# A minibinder for protein Hit, mutation by mutation

Our target is protein Hit from Methylobacterium frigidaeris, or possibly one domain of it.

Target sequence: MRHTGCVFCAIEPDQVIDENDHAFLIRDLYAVKPLHSLVIPKRCVSDQLALEPAEILAVQDLVVRATDAIRALDPTVAGFNVGSNIGAVAGQKVFHAHIHIIPRRAGDSAPPPGAA

Starting 65-residue minibinder: GMSVEEFIARLPEMGFDPEASESFARAWVAGEIGPDDDLDDSPDDSDEPLMRRLIVRAFEKYVLQ

The two are predicted to dock like this:
Amino acid sequence: MRHTGCVFCAIEPDQVIDENDHAFLIRDLYAVKPLHSLVIPKRCVSDQLALEPAEILAVQDLVVRATDAIRALDPTVAGFNVGSNIGAVAGQKVFHAHIHIIPRRAGDSAPPPGAA
Amino acid sequence: GMSVEEFIARLPEMGFDPEASESFARAWVAGEIGPDDDLDDSPDDSDEPLMRRLIVRAFEKYVLQ
């Protein structure tokens, strides 16, 4: 059977907090990390590298809106990890493109390159 | 609905990593772990919680319905 975007049918409608022409924003799938969010392209493609230019812009638009909203909600947020895991070796486990937005606070900086 | 074994076999075509999804789904169905158990909060393993929650929702849709 052709992959048709079945992943979206498992997402609760009340978790969609923002949307534009090509992507939508959800939160709280990761209850462990406060305000961890995802930007998800509507088209069913396996990863971020397969996005078309209009989709890239739509994703970036929601990333900017989400990070602005997160800073307003939680003043202790000092930065973000924004990105995706591409390929199983890099930790990708859901093969519909999605961009993580991970709020960071004082004391949770990643180790320097090569230290881990 | 779909049988448990058919569901697990179809996880890859739904878009899940074959090894990780089968491992979680079997343990979860057997009652051995919950979707929030043993999660690392490292940014490097950020896809595991997402995968687990989507699998649980798909199970509700395709097996329980």
């Amino acid at each position: 059977m052709r992959h048709t975007g079945c992943v979206f049918c498992a997402i609760e409608p009340d978790q969609v907090i923002d949307e534009n022409d090509h992507a939508f924003l959800i939160r709280d799938l990761y209850a462990v990390k406060p305000l961890h969010s995802l930007v998800i392209p509507k088209r069913c493609v396996s990863d971020q590298l397969a996005l078309e230019p209009a989709e890239i812009l739509a994703v970036q638009d929601l990333v900017v809106r989400a990070t602005d909203a997160i800073r307003a909600l939680d003043p202790t947020v000092a930065g973000f990890n924004v990105g995706s895991n591409i390929g199983a070796v890099a930790g990708q486990k859901v093969f519909h493109a999605h961009i993580h937005i991970i709020p960071r606070r004082a004391g949770d900086s990643a180790p320097p390159p090569g230290a881990a | 609905g779909m049988s448990v074994e058919e569901f697990i076999a179809r996880l890859p075509e739904m878009g899940f990593d074959p090894e990780a999804s089968e491992s979680f789904a079997r343990a979860w169905v057997a009652g051995e772990i919950g979707p929030d158990d043993d999660l690392d909060d490292s940014p490097d393993d950020s896809d595991e919680p997402l995968m687990r929650r989507l699998i649980v929702r798909a199970f509700e849709k395709y097996v329980l319905q």

The site consists largely of target loops, including Asp28 to Lys33 and Gly91 to Phe95, with neighbouring helices and strands. The binder meets it mainly through its third helix and its loops.

Every structure and binding effect we discuss is computed, not measured. Each variant is built from and compared with the reference, the best design so far.

## 1. Asp45Asn

We begin with Asp45Asn, and the prediction comes out level. Asp45, in a binder loop, forms a salt bridge with target Lys93. The neutral asparagine finds no lasting partner, and binder Glu48 also lets go of that lysine. A new backbone hydrogen bond from binder Met14 to target Val7 may compensate. We keep the starting reference.

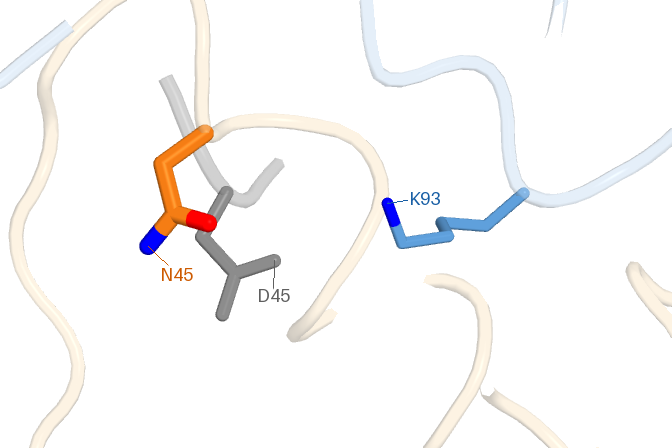
Asp45Asn near target Lys93, with the old side chain gray, the new one orange and target residues blue. In every panel, a dashed line is a polar contact in that particular model; the text counts only contacts that most of the models share.

## 2. Asp47Tyr

With Asp47Tyr, the modelled interface deteriorates sharply. Asp47, early in the binder's third helix, lies against target Gln92 and Lys93. It hydrogen-bonds to the target backbone at Lys93 and Val94, and to His98 and His100. The tyrosine variant cannot be placed reliably, probably because a bulky ring cannot replace a compact carboxylate among these partners. We discard it.

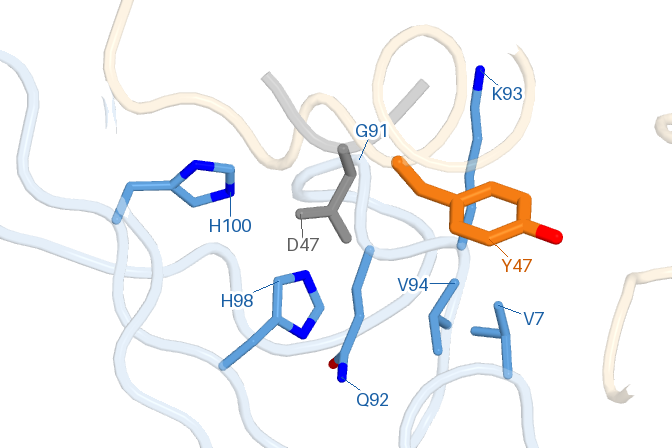
Asp47Tyr with target Gln92, Lys93, Val94, His98 and His100.

## 3. Ala25Val and Arg53Tyr

Ala25Val and Arg53Tyr together come out ahead in the prediction. Binder position 25, in the second helix, has no steady hold on the target either way. In the third helix, Arg53 hydrogen-bonds to the backbone of target Leu29, whereas tyrosine rests against that leucine and hydrogen-bonds to target Gln15. A ring with a polar tip seems suited to this mixed surface, though this variant cannot apportion credit. Both mutations enter the reference.

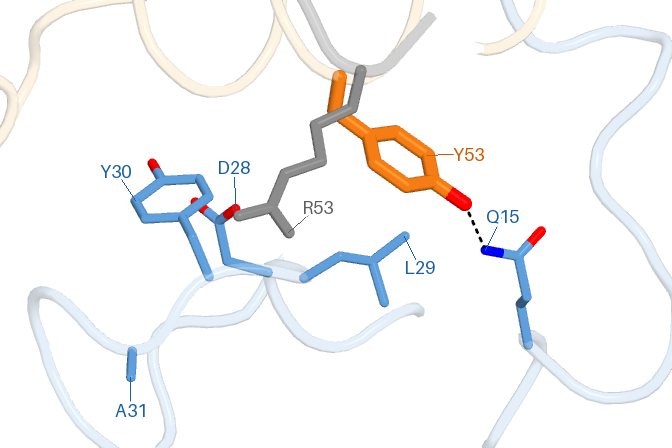
Arg53Tyr beside target Gln15, Leu29 and Tyr30.

## 4. Ser46Ala

Ser46Ala improves the modelled interface. In the current reference, the serine at the start of the binder's third helix only grazes target Asn85 and His100. Alanine settles against His100, suggesting that a methyl group serves better than an underused hydroxyl. Binder Pro35 and Leu39 also gain contact with target Tyr30, and binder Asp41 with target Val32. We carry Ala46 forward.

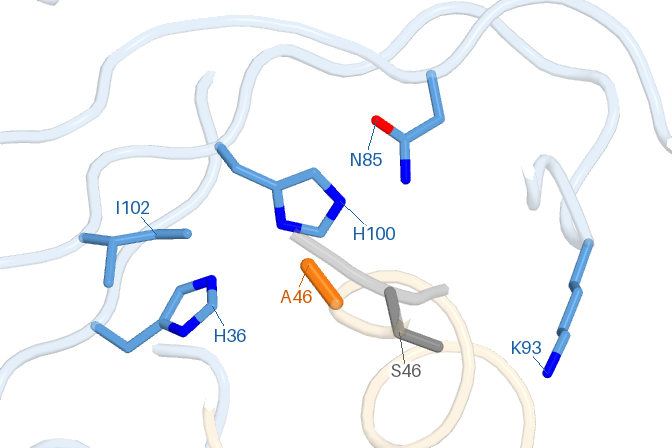
Ser46Ala near target Asn85 and His100.

## 5. Met14His, Glu48Phe and Leu50Ser

The combination of Met14His, Glu48Phe and Leu50Ser falls far behind in the prediction. In the reference, binder Met14 makes a backbone hydrogen bond to target Val7, and Glu48 pairs with target Lys93. Binder Leu50 nestles among target Phe8, Leu38, Val94 and His98. The variant has no dependable placement. Losing a charge pair or putting serine in a greasy pocket could each be costly, but we cannot single out a mutation. None is kept.

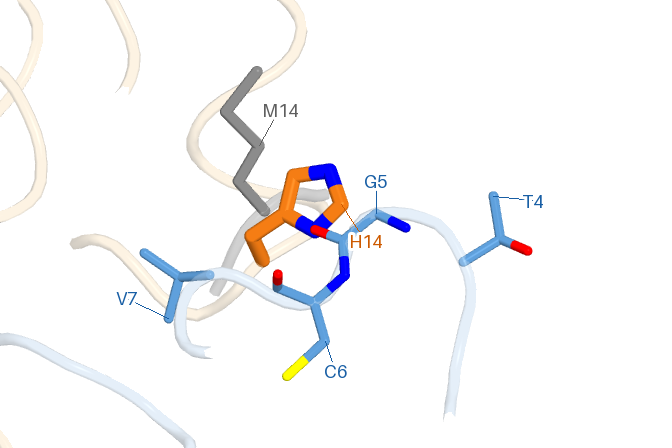
Met14His near target Cys6 and Val7, with the variant laid onto the earlier design's pose.

## 6. Asp47Gly

Asp47Gly makes the modelled interface deteriorate severely. Glycine only brushes target Gly91 and Lys93, and the aspartate's hydrogen bonds vanish. Since removing the side chain is damaging too, bulk is probably only part of tyrosine's problem: the carboxylate itself appears to matter. Asp47 stays.

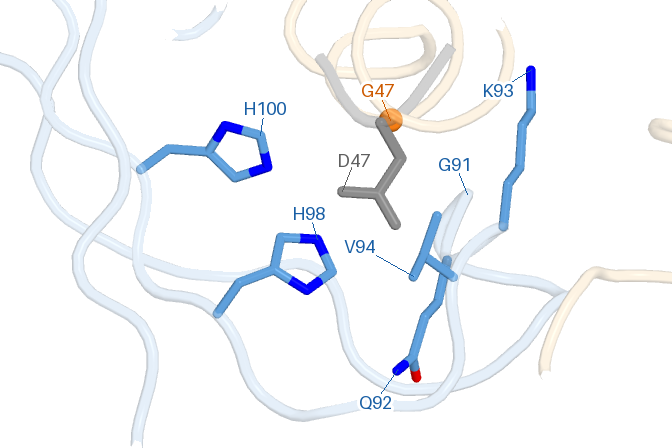
Asp47Gly with target Gly91, Lys93, His98 and His100.

## 7. Arg57Lys and Ala58His

Arg57Lys with Ala58His leaves the prediction essentially unchanged. In the binder's third helix, position 57 trades a salt bridge with target Glu12 for a hydrogen bond to target Gln15. His58 reaches target Val7, while binder Leu54 loses touch with target Val94. Gains and losses seem to cancel, and the reference stands.

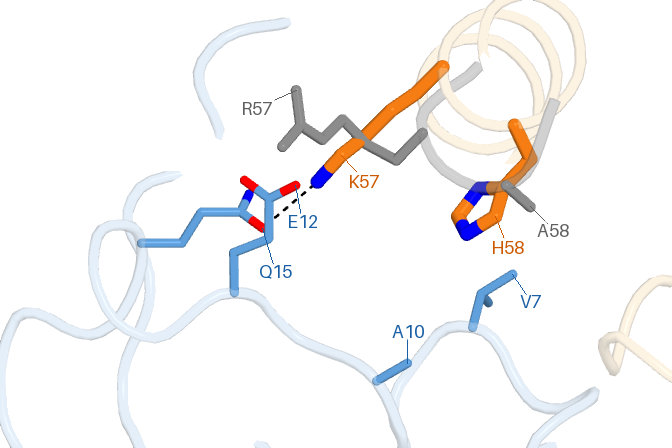
Arg57Lys and Ala58His near target Val7, Glu12 and Gln15.

## 8. Asp17Leu, Asp45Asn and Leu50Ile

The modelled interface improves with Asp17Leu, Asp45Asn and Leu50Ile. Leu17, in a binder loop, keeps the backbone hydrogen bond and contact with target Lys93, and adds nonpolar contact with target Ala88 and Phe95. Binder Asp45 has no steady partner in this reference, but asparagine hydrogen-bonds to Lys93.

Binder Ile50 retains target Phe8 and Leu38 while giving up Val94 and His98, and binder Met51 now reaches Val94. Leucine's fit to a greasy patch is a plausible benefit, but the effects are entangled. All three mutations join the reference.

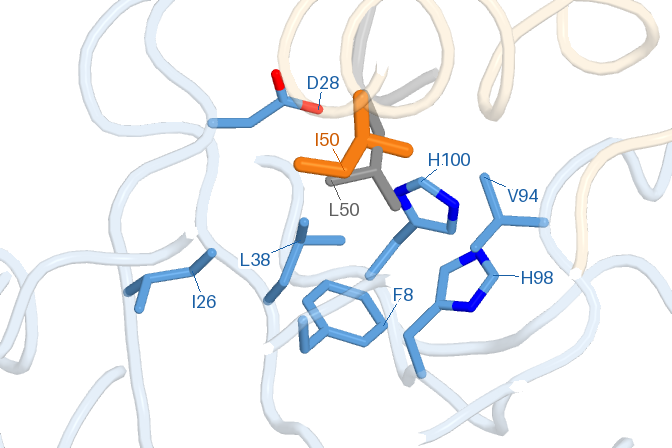
Leu50Ile among target Phe8, Leu38, Val94 and His98.

## 9. Pro49Ala

Pro49Ala comes out far behind in the prediction. Proline, near the start of the binder's third helix, sits against target Tyr30 and Ala31, while alanine reaches only Tyr30. Binder Asp36 and Leu39 lose Tyr30, and binder Asp41 ends up near the like-charged target Asp108. The rigid ring may therefore help position the preceding binder loop. We retain proline.

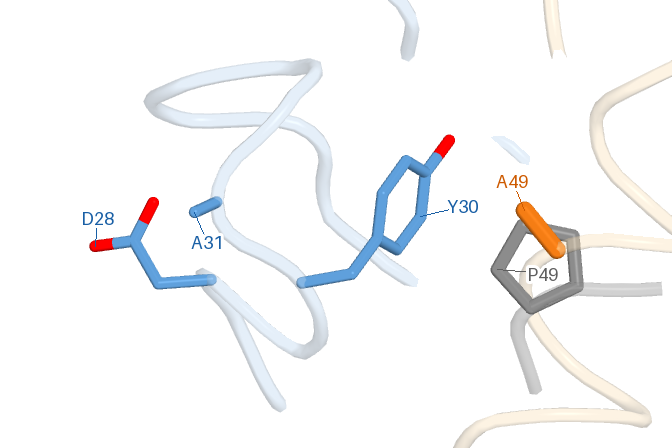
Pro49Ala beside target Tyr30 and Ala31.

## 10. Leu17Asp, Pro49Ala and Arg57Pro

Under Leu17Asp, Pro49Ala and Arg57Pro, the modelled interface deteriorates greatly. The binder shifts, its residue 17 loses target Ala88, and its residue 49 again loses target Ala31. Binder Pro57 gives up the salt bridge to target Glu12 and may disrupt its helix. Pro49Ala is very costly alone, so we learn little about the other two. The reference holds.

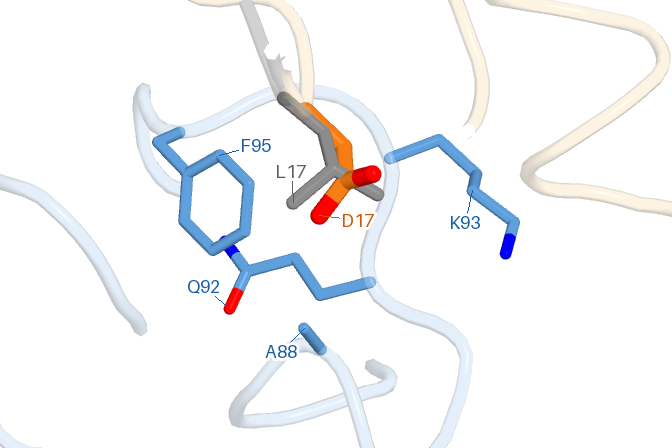
Leu17Asp with target Ala88, Lys93 and Phe95.

## 11. Pro35Met and Ile50Asn

Pro35Met plus Ile50Asn lands far behind in the prediction. In the reference, the binder's loop residue Pro35 leans on target Tyr30, and its Ile50 on target Phe8 and Leu38. The variant finds no reliable arrangement. Again a polar residue at 50 accompanies a large loss, which suggests that the pocket prefers hydrocarbon, although neither variant isolates it. We drop both mutations.

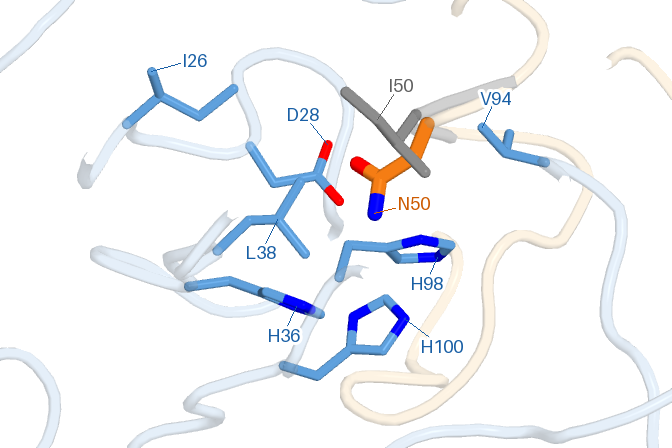
Ile50Asn near target Ile26, Leu38 and Val94, with the variant laid onto the earlier design's pose.

## 12. Phe16Leu and Asp47Pro

The modelled interface deteriorates drastically with Phe16Leu and Asp47Pro, and the binder's position becomes uncertain. In the reference, binder Phe16 covers target Val7 and Val94 from a loop. Proline cannot supply Asp47's hydrogen bonds, which could explain the loss, leaving the leucine's effect unknown. Neither is adopted.

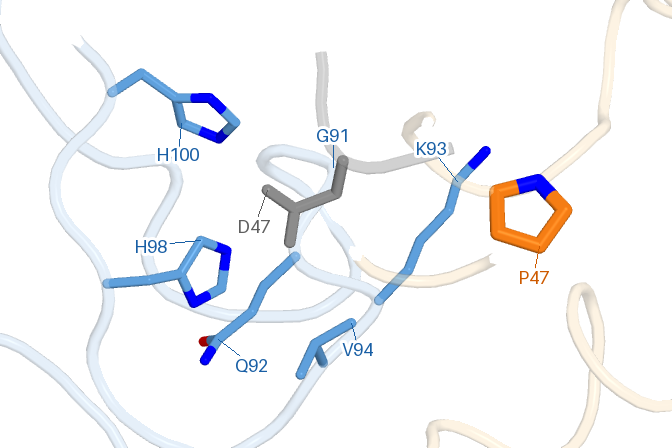
Asp47Pro with target Lys93, Val94, His98 and His100, the variant laid onto the earlier design's pose.

## 13. Asp44Glu

For Asp44Glu, the prediction is about even. Either acid in this binder loop merely skims target Asn85 and Gly91, so the extra length probably has little to engage. Binder Asn45 loses its hydrogen bond to target Lys93 without evident cost. We keep Asp44.

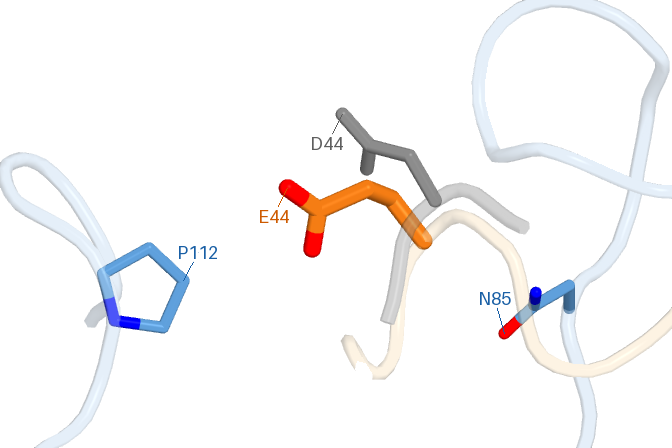
Asp44Glu near target Asn85 and Pro112.

## 14. Tyr53Arg

Reverting with Tyr53Arg puts the design behind in the prediction. Tyrosine hydrogen-bonds to target Gln15 and lies across Gln15, Leu29 and Tyr30, whereas arginine scarcely reaches Leu29. Binder Pro35, Asp36 and Leu39 also lose Tyr30. This isolates a benefit of Tyr53, whose ring may steady the surrounding contacts, and it stays.

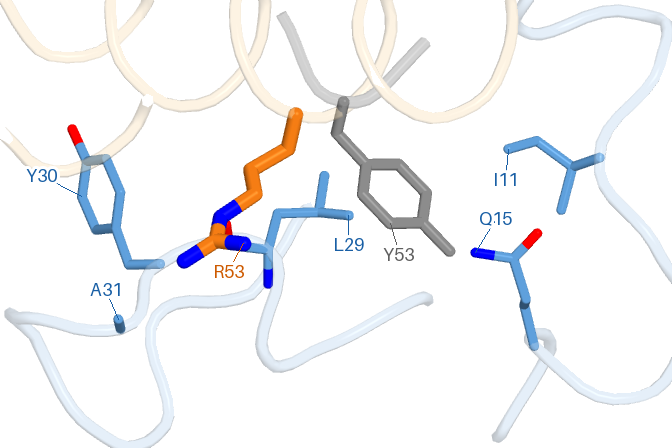
Tyr53Arg with target Gln15, Leu29 and Tyr30.

## 15. Tyr53Arg and Val56Lys

When Tyr53Arg is paired with Val56Lys, the modelled interface deteriorates. Binder Arg53 contacts target Leu29 but misses Gln15 and Tyr30. A turn further along the helix, lysine loses valine's faint contact with Tyr30, and the binder shifts. The missing tyrosine could account for the result, and the reference remains.

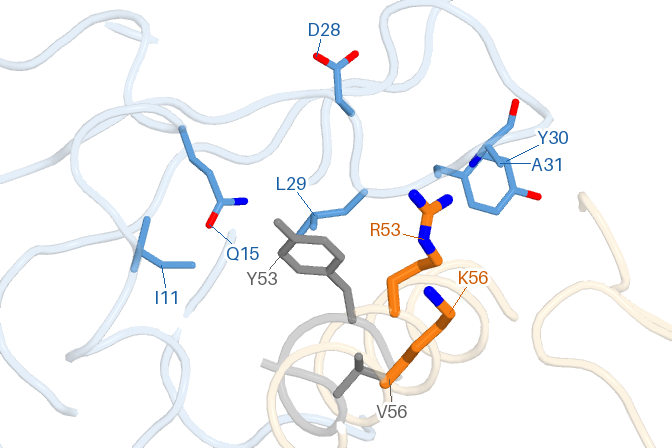
Tyr53Arg and Val56Lys near target Gln15, Leu29 and Tyr30.

## 16. Phe16Tyr and Asp47Glu

Phe16Tyr with Asp47Glu comes out a long way behind in the prediction. Binder Tyr16 keeps target Val7 but loses Val94. Binder Glu47 still hydrogen-bonds to target His98, His100 and the Lys93 backbone, but misses the Val94 backbone. The salt bridge from binder Asp41 to target Lys33 also disappears. The longer acid, the added hydroxyl or both may upset the fit around Val94. We keep neither.

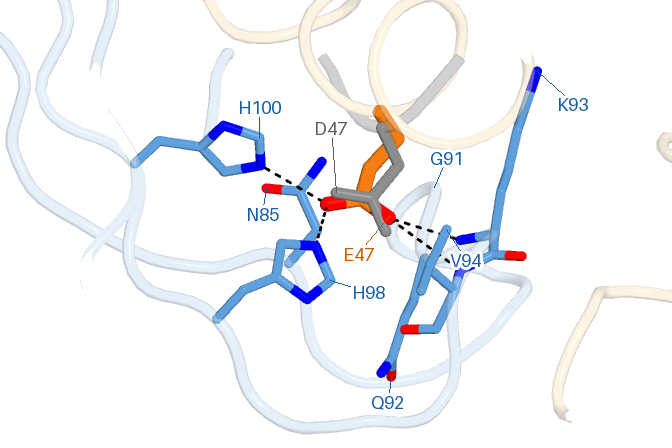
Asp47Glu with target Lys93, Val94, His98 and His100.

## 17. Pro49Tyr

With Pro49Tyr, the design falls behind in the prediction. Tyrosine holds target Tyr30 and reaches Lys33, but loses Ala31. The binder shifts, and its Asp41 no longer pairs with Lys33. Both a smaller and a larger replacement now fare worse, pointing to proline's particular shape. The reference is unchanged.

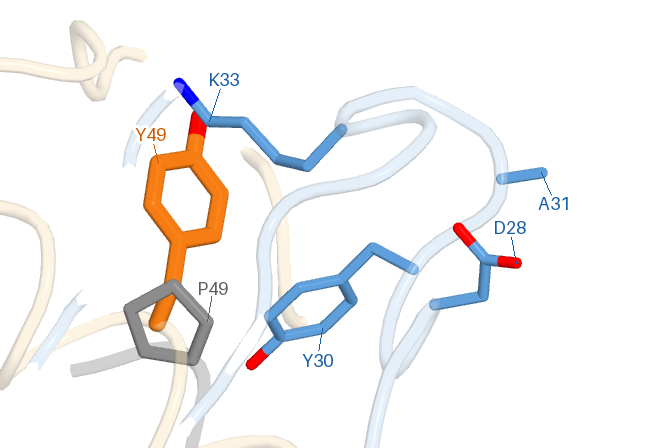
Pro49Tyr beside target Tyr30, Ala31 and Lys33.

## What this target wants

The best design is variant 8, carrying Asp17Leu, Ala25Val, Asp45Asn, Ser46Ala, Leu50Ile and Arg53Tyr. It comes out far ahead of the start in the prediction, with a confidently modelled interface.

Final sequence: GMSVEEFIARLPEMGFLPEASESFVRAWVAGEIGPDDDLDDSPDNADEPIMRYLIVRAFEKYVLQ

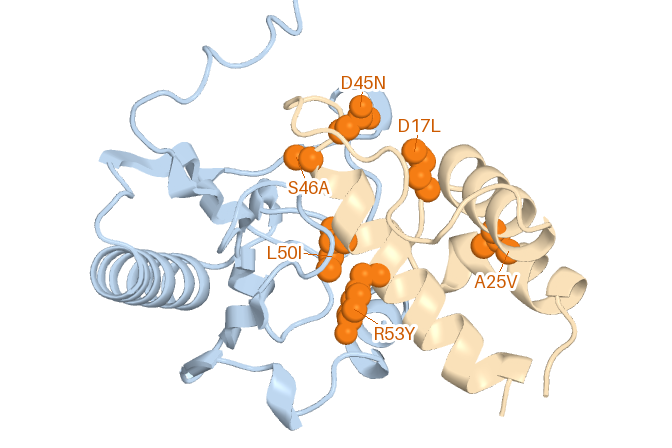
The final complex, with the target pale blue, the binder pale orange and side chains that differ from the start as orange spheres.

The predictions favor a binder anchored by its third helix. That means aspartate at 47, facing the target's Lys93–Val94 backbone, His98 and His100, with a small alanine at 46 against His100. They favor proline at 49 against target Tyr30 and Ala31, and tyrosine at 53 spanning target Gln15, Leu29 and Tyr30.

With less direct evidence, they favor nonpolar binder side chains at 50, for target Phe8 and Leu38, at 16, for Val7 and Val94, and at 17, for Ala88 and Phe95. Binder positions 44 and 45 appear tolerant of conservative changes.

The predictions argue against replacing Asp47 or Pro49, returning to arginine at 53 and, more tentatively, putting a polar side chain at 50.